# A nanobody interface with an ATP-cone domain-containing protein

The target is an ATP-cone domain-containing protein, possibly a single domain of it.

Target sequence: MPKTVIKKDGRKEPFIKEKIVVSAVKSGASVEVARDIAEKIEEHPKDEIKTLWIRKQVSDELKLHNPDWLKRWYSYDKNVKRLHKYGY

Starting nanobody, numbered sequentially along the chain: QVQLVETGGGSVQAGDSLTLSCAASERISDDYNMGWYRQVPGKEREPVAALWWITGIANYADSVEGRFTISRDNAKNTMYLRMSSLKPEDTAVYYCAADDHGIDDPDYKYWGQGTQVTVSS

All structures and all effects on binding described here are computational estimates, not measurements.

## Around target Lys56 and Asp60

The first mutant, Y108L, replaces a CDR3 tyrosine that lies against target Lys56 and Asp60 and hydrogen-bonds to the latter. Should the binder carry this change, its predicted affinity falls sharply. No reliable binding pose emerges. Leucine has neither the ring nor the hydroxyl, and either may be needed.

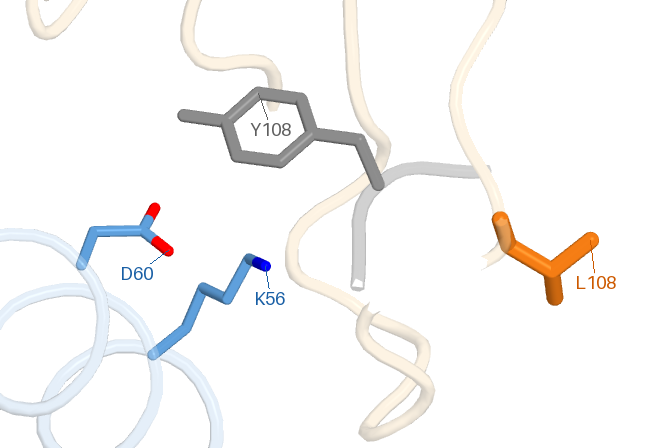
Y108L beside target Lys56 and Asp60, with the old side chain gray, the new one orange and target residues blue. Here and below, any dashes link polar atoms that lie close in one sampled model; the text goes by what most predictions agree on, which may be fewer bonds.

N33V alters a CDR1 asparagine that hydrogen-bonds to target Gln57 and Asp60. Introduce it and the result is a steep decline in predicted binding. The complex becomes uncertain, probably because valine's side chain can make neither bond.

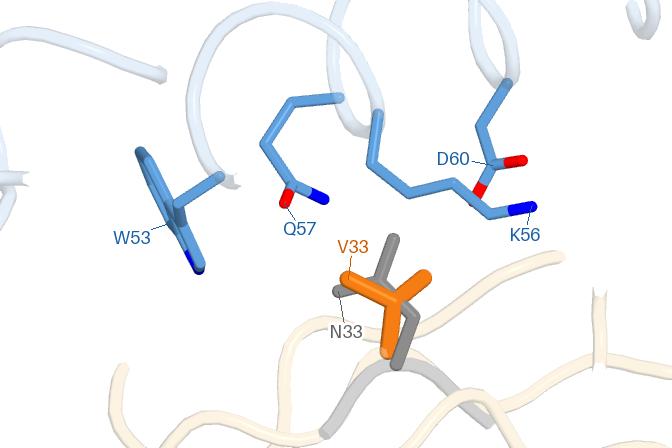
N33V overlaid on the earlier pose, with target Trp53, Lys56, Gln57 and Asp60.

D99N neutralizes a CDR3 aspartate that forms a salt bridge with target Lys56. The change makes modelled binding much weaker and leaves no dependable pose. Since asparagine is nearly the same size, the missing charge is the likely cause.

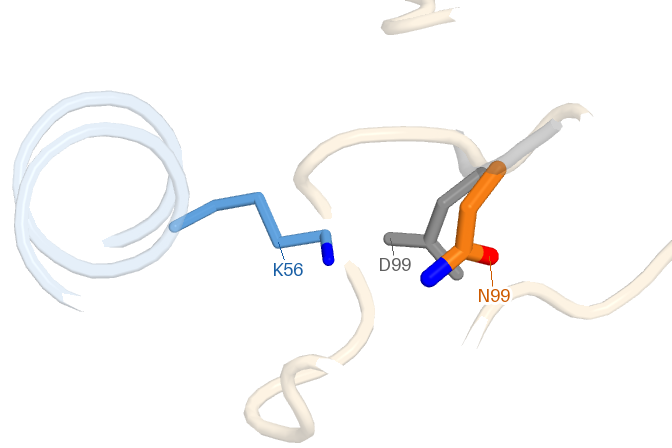
D99N beside target Lys56.

The next mutant pairs N33T with D105W. Binder Asn33 bonds to target Gln57 and Asp60, while binder Asp105 makes a backbone hydrogen bond to Lys56. Against the best design so far, still the starting sequence, the pair is predicted to underperform badly. Its placement is unreliable, and the two effects cannot be separated.

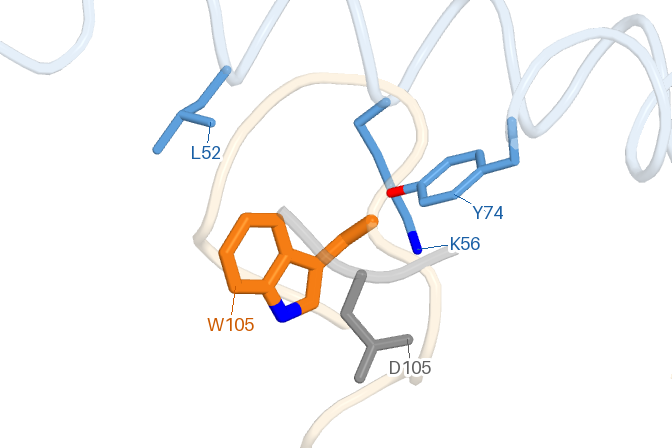
D105W overlaid on the earlier pose, with target Leu52, Lys56 and Tyr74.

Y108R returns to the tyrosine resting on target Lys56 and Asp60. In a word, predicted binding is worse, and by a wide margin. Arginine finds no stable partner, binder Asn33 loses its bond to Asp60, and binder Asp99 now lies near that like-charged residue. Repulsion from Lys56 may outweigh any attraction between the arginine and Asp60.

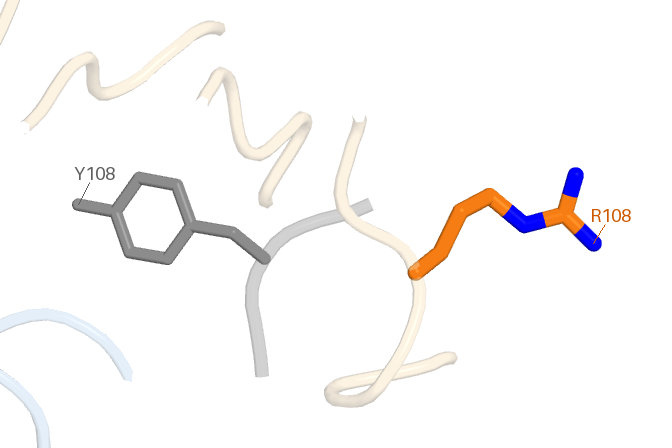
Y108R, with the earlier binder overlaid on the mutant's pose.

## Target Lys40, Trp53 and the Leu70 patch

N59S shortens a CDR2 asparagine that hydrogen-bonds to target Lys40 and Glu61 and presses against the latter. Should the binder carry serine here, its computed affinity rises. Both bonds survive without the packing against Glu61, suggesting that the smaller polar group fits more comfortably. N59S is carried forward.

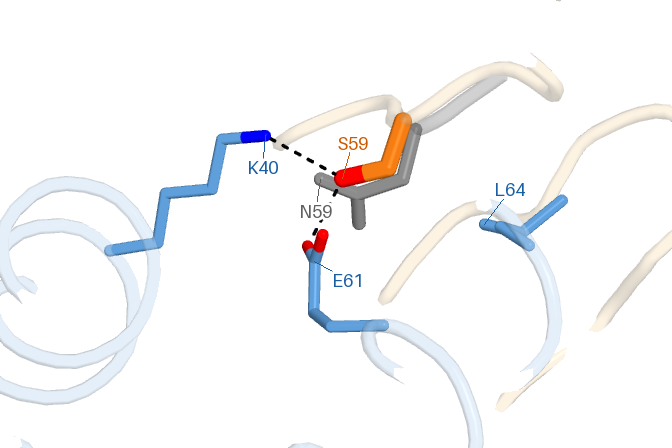
N59S with target Lys40, Glu61 and Leu64.

D31Y enlarges a CDR1 residue that only grazes target Trp53. Introducing it brings a large decline in predicted binding. The tyrosine hydrogen-bonds to target Lys46 and lies against both Lys46 and Trp53, but binder Ile54 loses contact with Trp53. The ring may disturb neighbouring packing, although the contacts alone do not explain so large a loss.

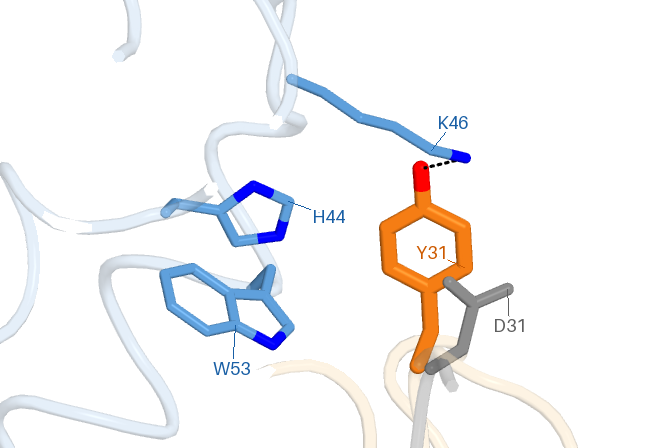
D31Y with target His44, Lys46 and Trp53.

H101R and D104I come together in CDR3. His101 rests on target Trp53 and Lys56, while Asp104 touches target Leu52, forms salt bridges with Lys8 and Arg55, and sits near Asp77. The pair makes expected binding far weaker. Arg101 holds no lasting contact, Ile104 merely brushes target Tyr74, and hydrogen bonds from other binder residues to Lys56 and Lys63 disappear. Either change could have loosened the loop.

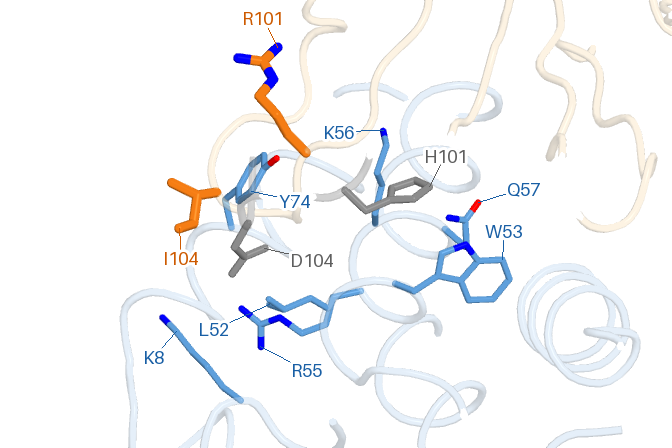
H101R and D104I with target Lys8, Leu52, Trp53, Arg55, Lys56 and Tyr74.

W52Q and P106I alter separate loops. In CDR2, Trp52 covers target Lys40, Ile41, Trp53, Gln57 and Glu61. In CDR3, Pro106 touches target Leu70 and Tyr74 and makes backbone hydrogen bonds to Lys56 and Lys63. This mutant is predicted to outperform the best design so far, and both changes are kept alongside N59S.

Gln52 hydrogen-bonds to the backbone of Lys40 and still touches Trp53, while Ile106 keeps the proline's contacts except the Lys56 bond. Elsewhere, binder Asn33 and His101 gain packing, and Ile54 and Asp104 lose some. The new hydrogen bond or a better hydrophobic fit could be responsible, but neither change is tested alone.

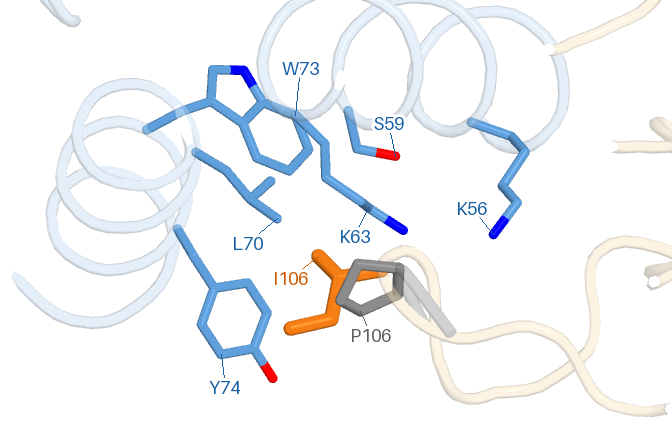
P106I with target Lys56, Lys63, Leu70, Trp73 and Tyr74.

## The helix face bearing target Gln57 and Asp60

N33L and A50E converge on target Asp60. Binder Ala50 lies against it, while Asn33 bonds to it and to Gln57 and now also touches Lys56. Put briefly, predicted binding is far worse, with no trustworthy pose. Leucine cannot supply the hydrogen bonds, and glutamate would bring negative charge toward Asp60, so both are plausible causes.

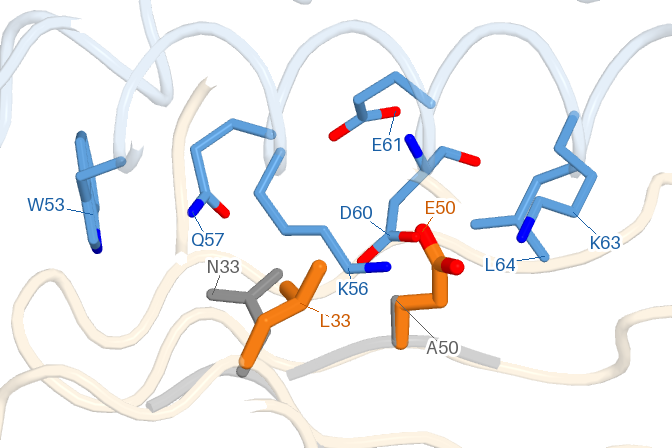
N33L and A50E overlaid on the earlier pose, with target Lys56, Gln57, Asp60 and Glu61.

N33D with D105T changes the same asparagine and the CDR3 residue that makes a backbone bond to target Lys56. Should the binder carry both, its predicted affinity drops steeply. The pose is again uncertain. Aspartate lacks the amide's hydrogen-bond donor and may repel Asp60, though the threonine could also contribute.

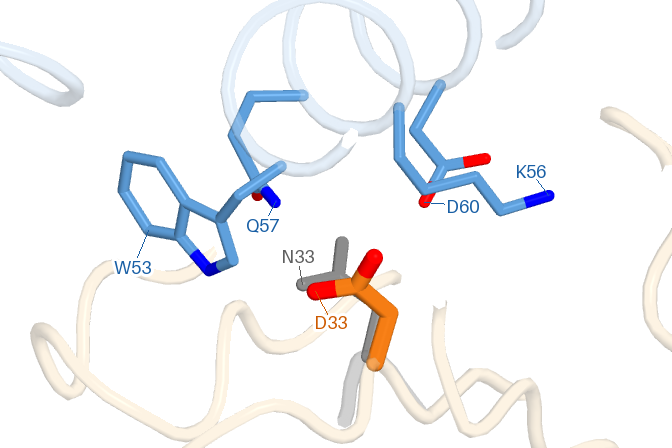
N33D overlaid on the earlier pose, with target Trp53, Lys56, Gln57 and Asp60.

D99E and Y108E replace two binder residues lying against target Lys56, the tyrosine also bonding to Asp60. Introduce both and modelled binding declines severely, leaving the arrangement of the complex unresolved. A glutamate in place of the ring, next to acidic Asp60, is a likely liability, and the longer side chain at 99 may be another.

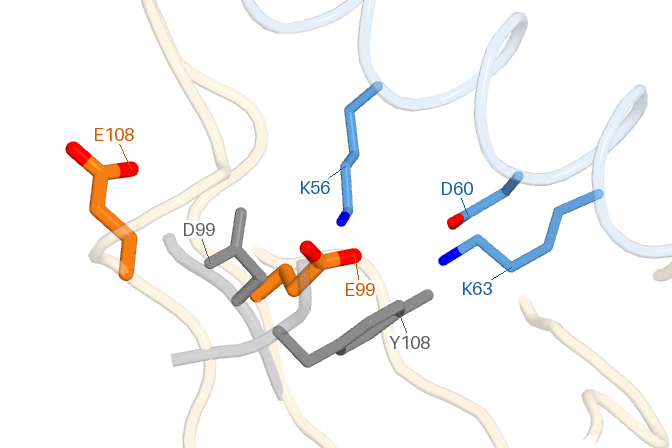
D99E and Y108E overlaid on the earlier pose, with target Lys56, Asp60 and Lys63.

## From target Lys40 to Lys50

D31L and S59F place hydrophobic side chains at two polar sites. Binder Asp31 now forms a salt bridge with target Lys50, and Ser59 bonds to Lys40 and Glu61. The changes make predicted binding much weaker. The nanobody docks differently, with Phe59 against target Tyr76, Asn79, Val80 and Leu83, and Leu31 just reaching Lys71. Lost polar contacts or added bulk may disfavour the original site.

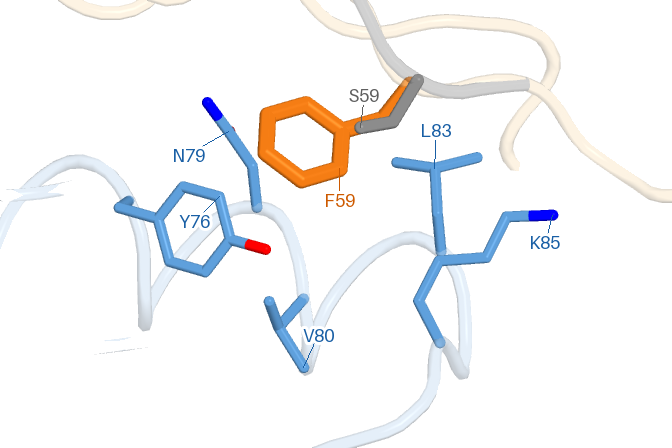
S59F with target Tyr76, Asn79, Val80 and Leu83, the earlier binder overlaid on the mutant's pose.

D31E and Q52R lengthen the binder's partner for target Lys50 and its glutamine contacting Trp53 and the Lys40 backbone. The pair is computed to underperform the best design so far. Arg52 gains a salt bridge with target Glu61 and a hydrogen bond to Gln57, but the backbone bond to Lys40 goes, Glu31 scarcely reaches Lys50, and some contacts with target Leu52 and Lys56 are lost. The gains apparently fail to cover these costs.

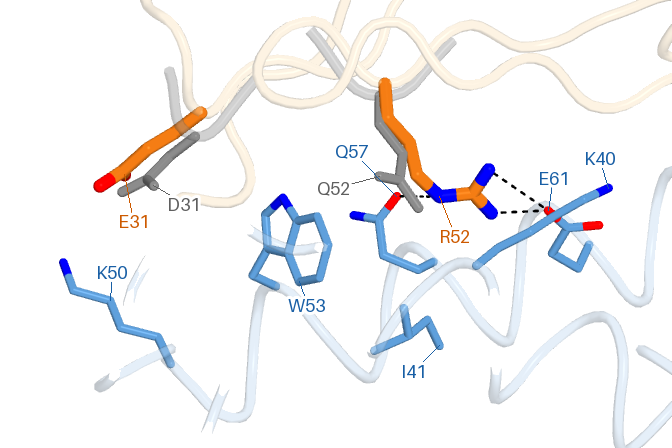
D31E and Q52R with target Lys40, Lys50, Trp53, Gln57 and Glu61.

I54H and S59M both lie in CDR2, where Ile54 rests on target His44 and Pro45, and Ser59 bonds to Lys40 and Glu61. In short, predicted binding is much worse. The pose shifts, placing His54 against target Arg72 and Met59 on the patch that Phe59 occupied. The recurrence suggests that position 59 tolerates large hydrophobic groups poorly, although both mutants contain a second change.

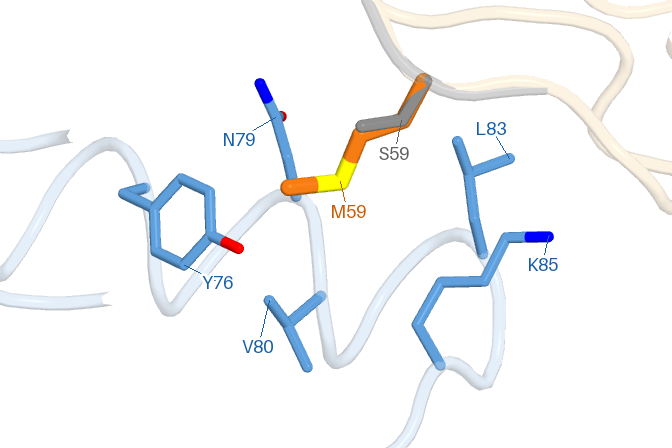
S59M with target Tyr76, Asn79, Val80 and Leu83, the earlier binder overlaid on the mutant's pose.

## The CDR3 backbone at target Lys56

D107Y replaces a binder aspartate that makes a backbone hydrogen bond to target Lys56. Should the binder carry it, its predicted affinity holds about steady. The bond persists, presumably because it does not depend on the side chain. The change is not kept.

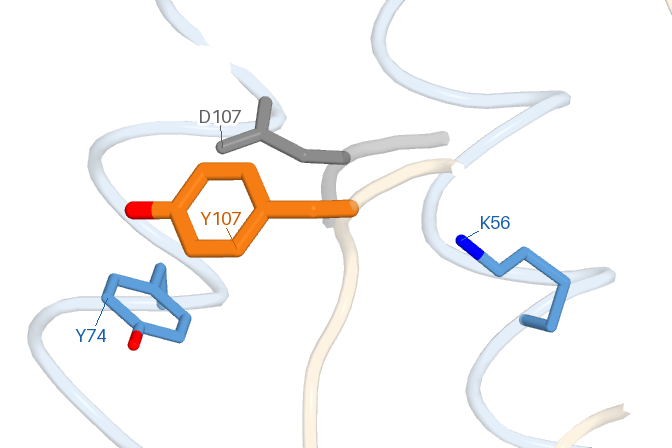
D107Y with target Lys56 and Tyr74.

## The interface as a whole

The best design overall carries W52Q, N59S and P106I. It is predicted to bind far better than the starting nanobody, through a confidently modelled interface.

Final sequence: QVQLVETGGGSVQAGDSLTLSCAASERISDDYNMGWYRQVPGKEREPVAALQWITGIASYADSVEGRFTISRDNAKNTMYLRMSSLKPEDTAVYYCAADDHGIDDIDYKYWGQGTQVTVSS

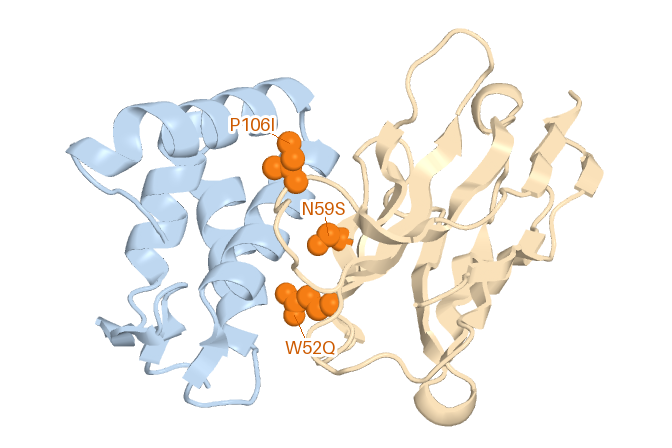
The final complex, with the target pale blue, the binder pale orange and side chains that differ from the start as orange spheres.

The predictions favour a binder built around target Lys56 and Asp60, with an amide at position 33, an aspartate at 99 and a tyrosine at 108. Single changes at each are very costly. CDR3 adds backbone hydrogen bonds to Lys56 and Lys63, and its position 107 tolerates tyrosine.

Around this centre, they favour a small polar residue at binder position 59, facing Lys40 and Glu61, and aspartate over tyrosine at 31. On evidence from paired changes only, they also favour glutamine at 52, isoleucine at 106 against Leu70 and Tyr74, and retention of binder Ile54, His101 and Asp104. They argue against hydrophobic replacements for the hydrogen-bonding side chains, new charges beside Asp60 and bulk at 59, even where a larger residue finds contacts of its own.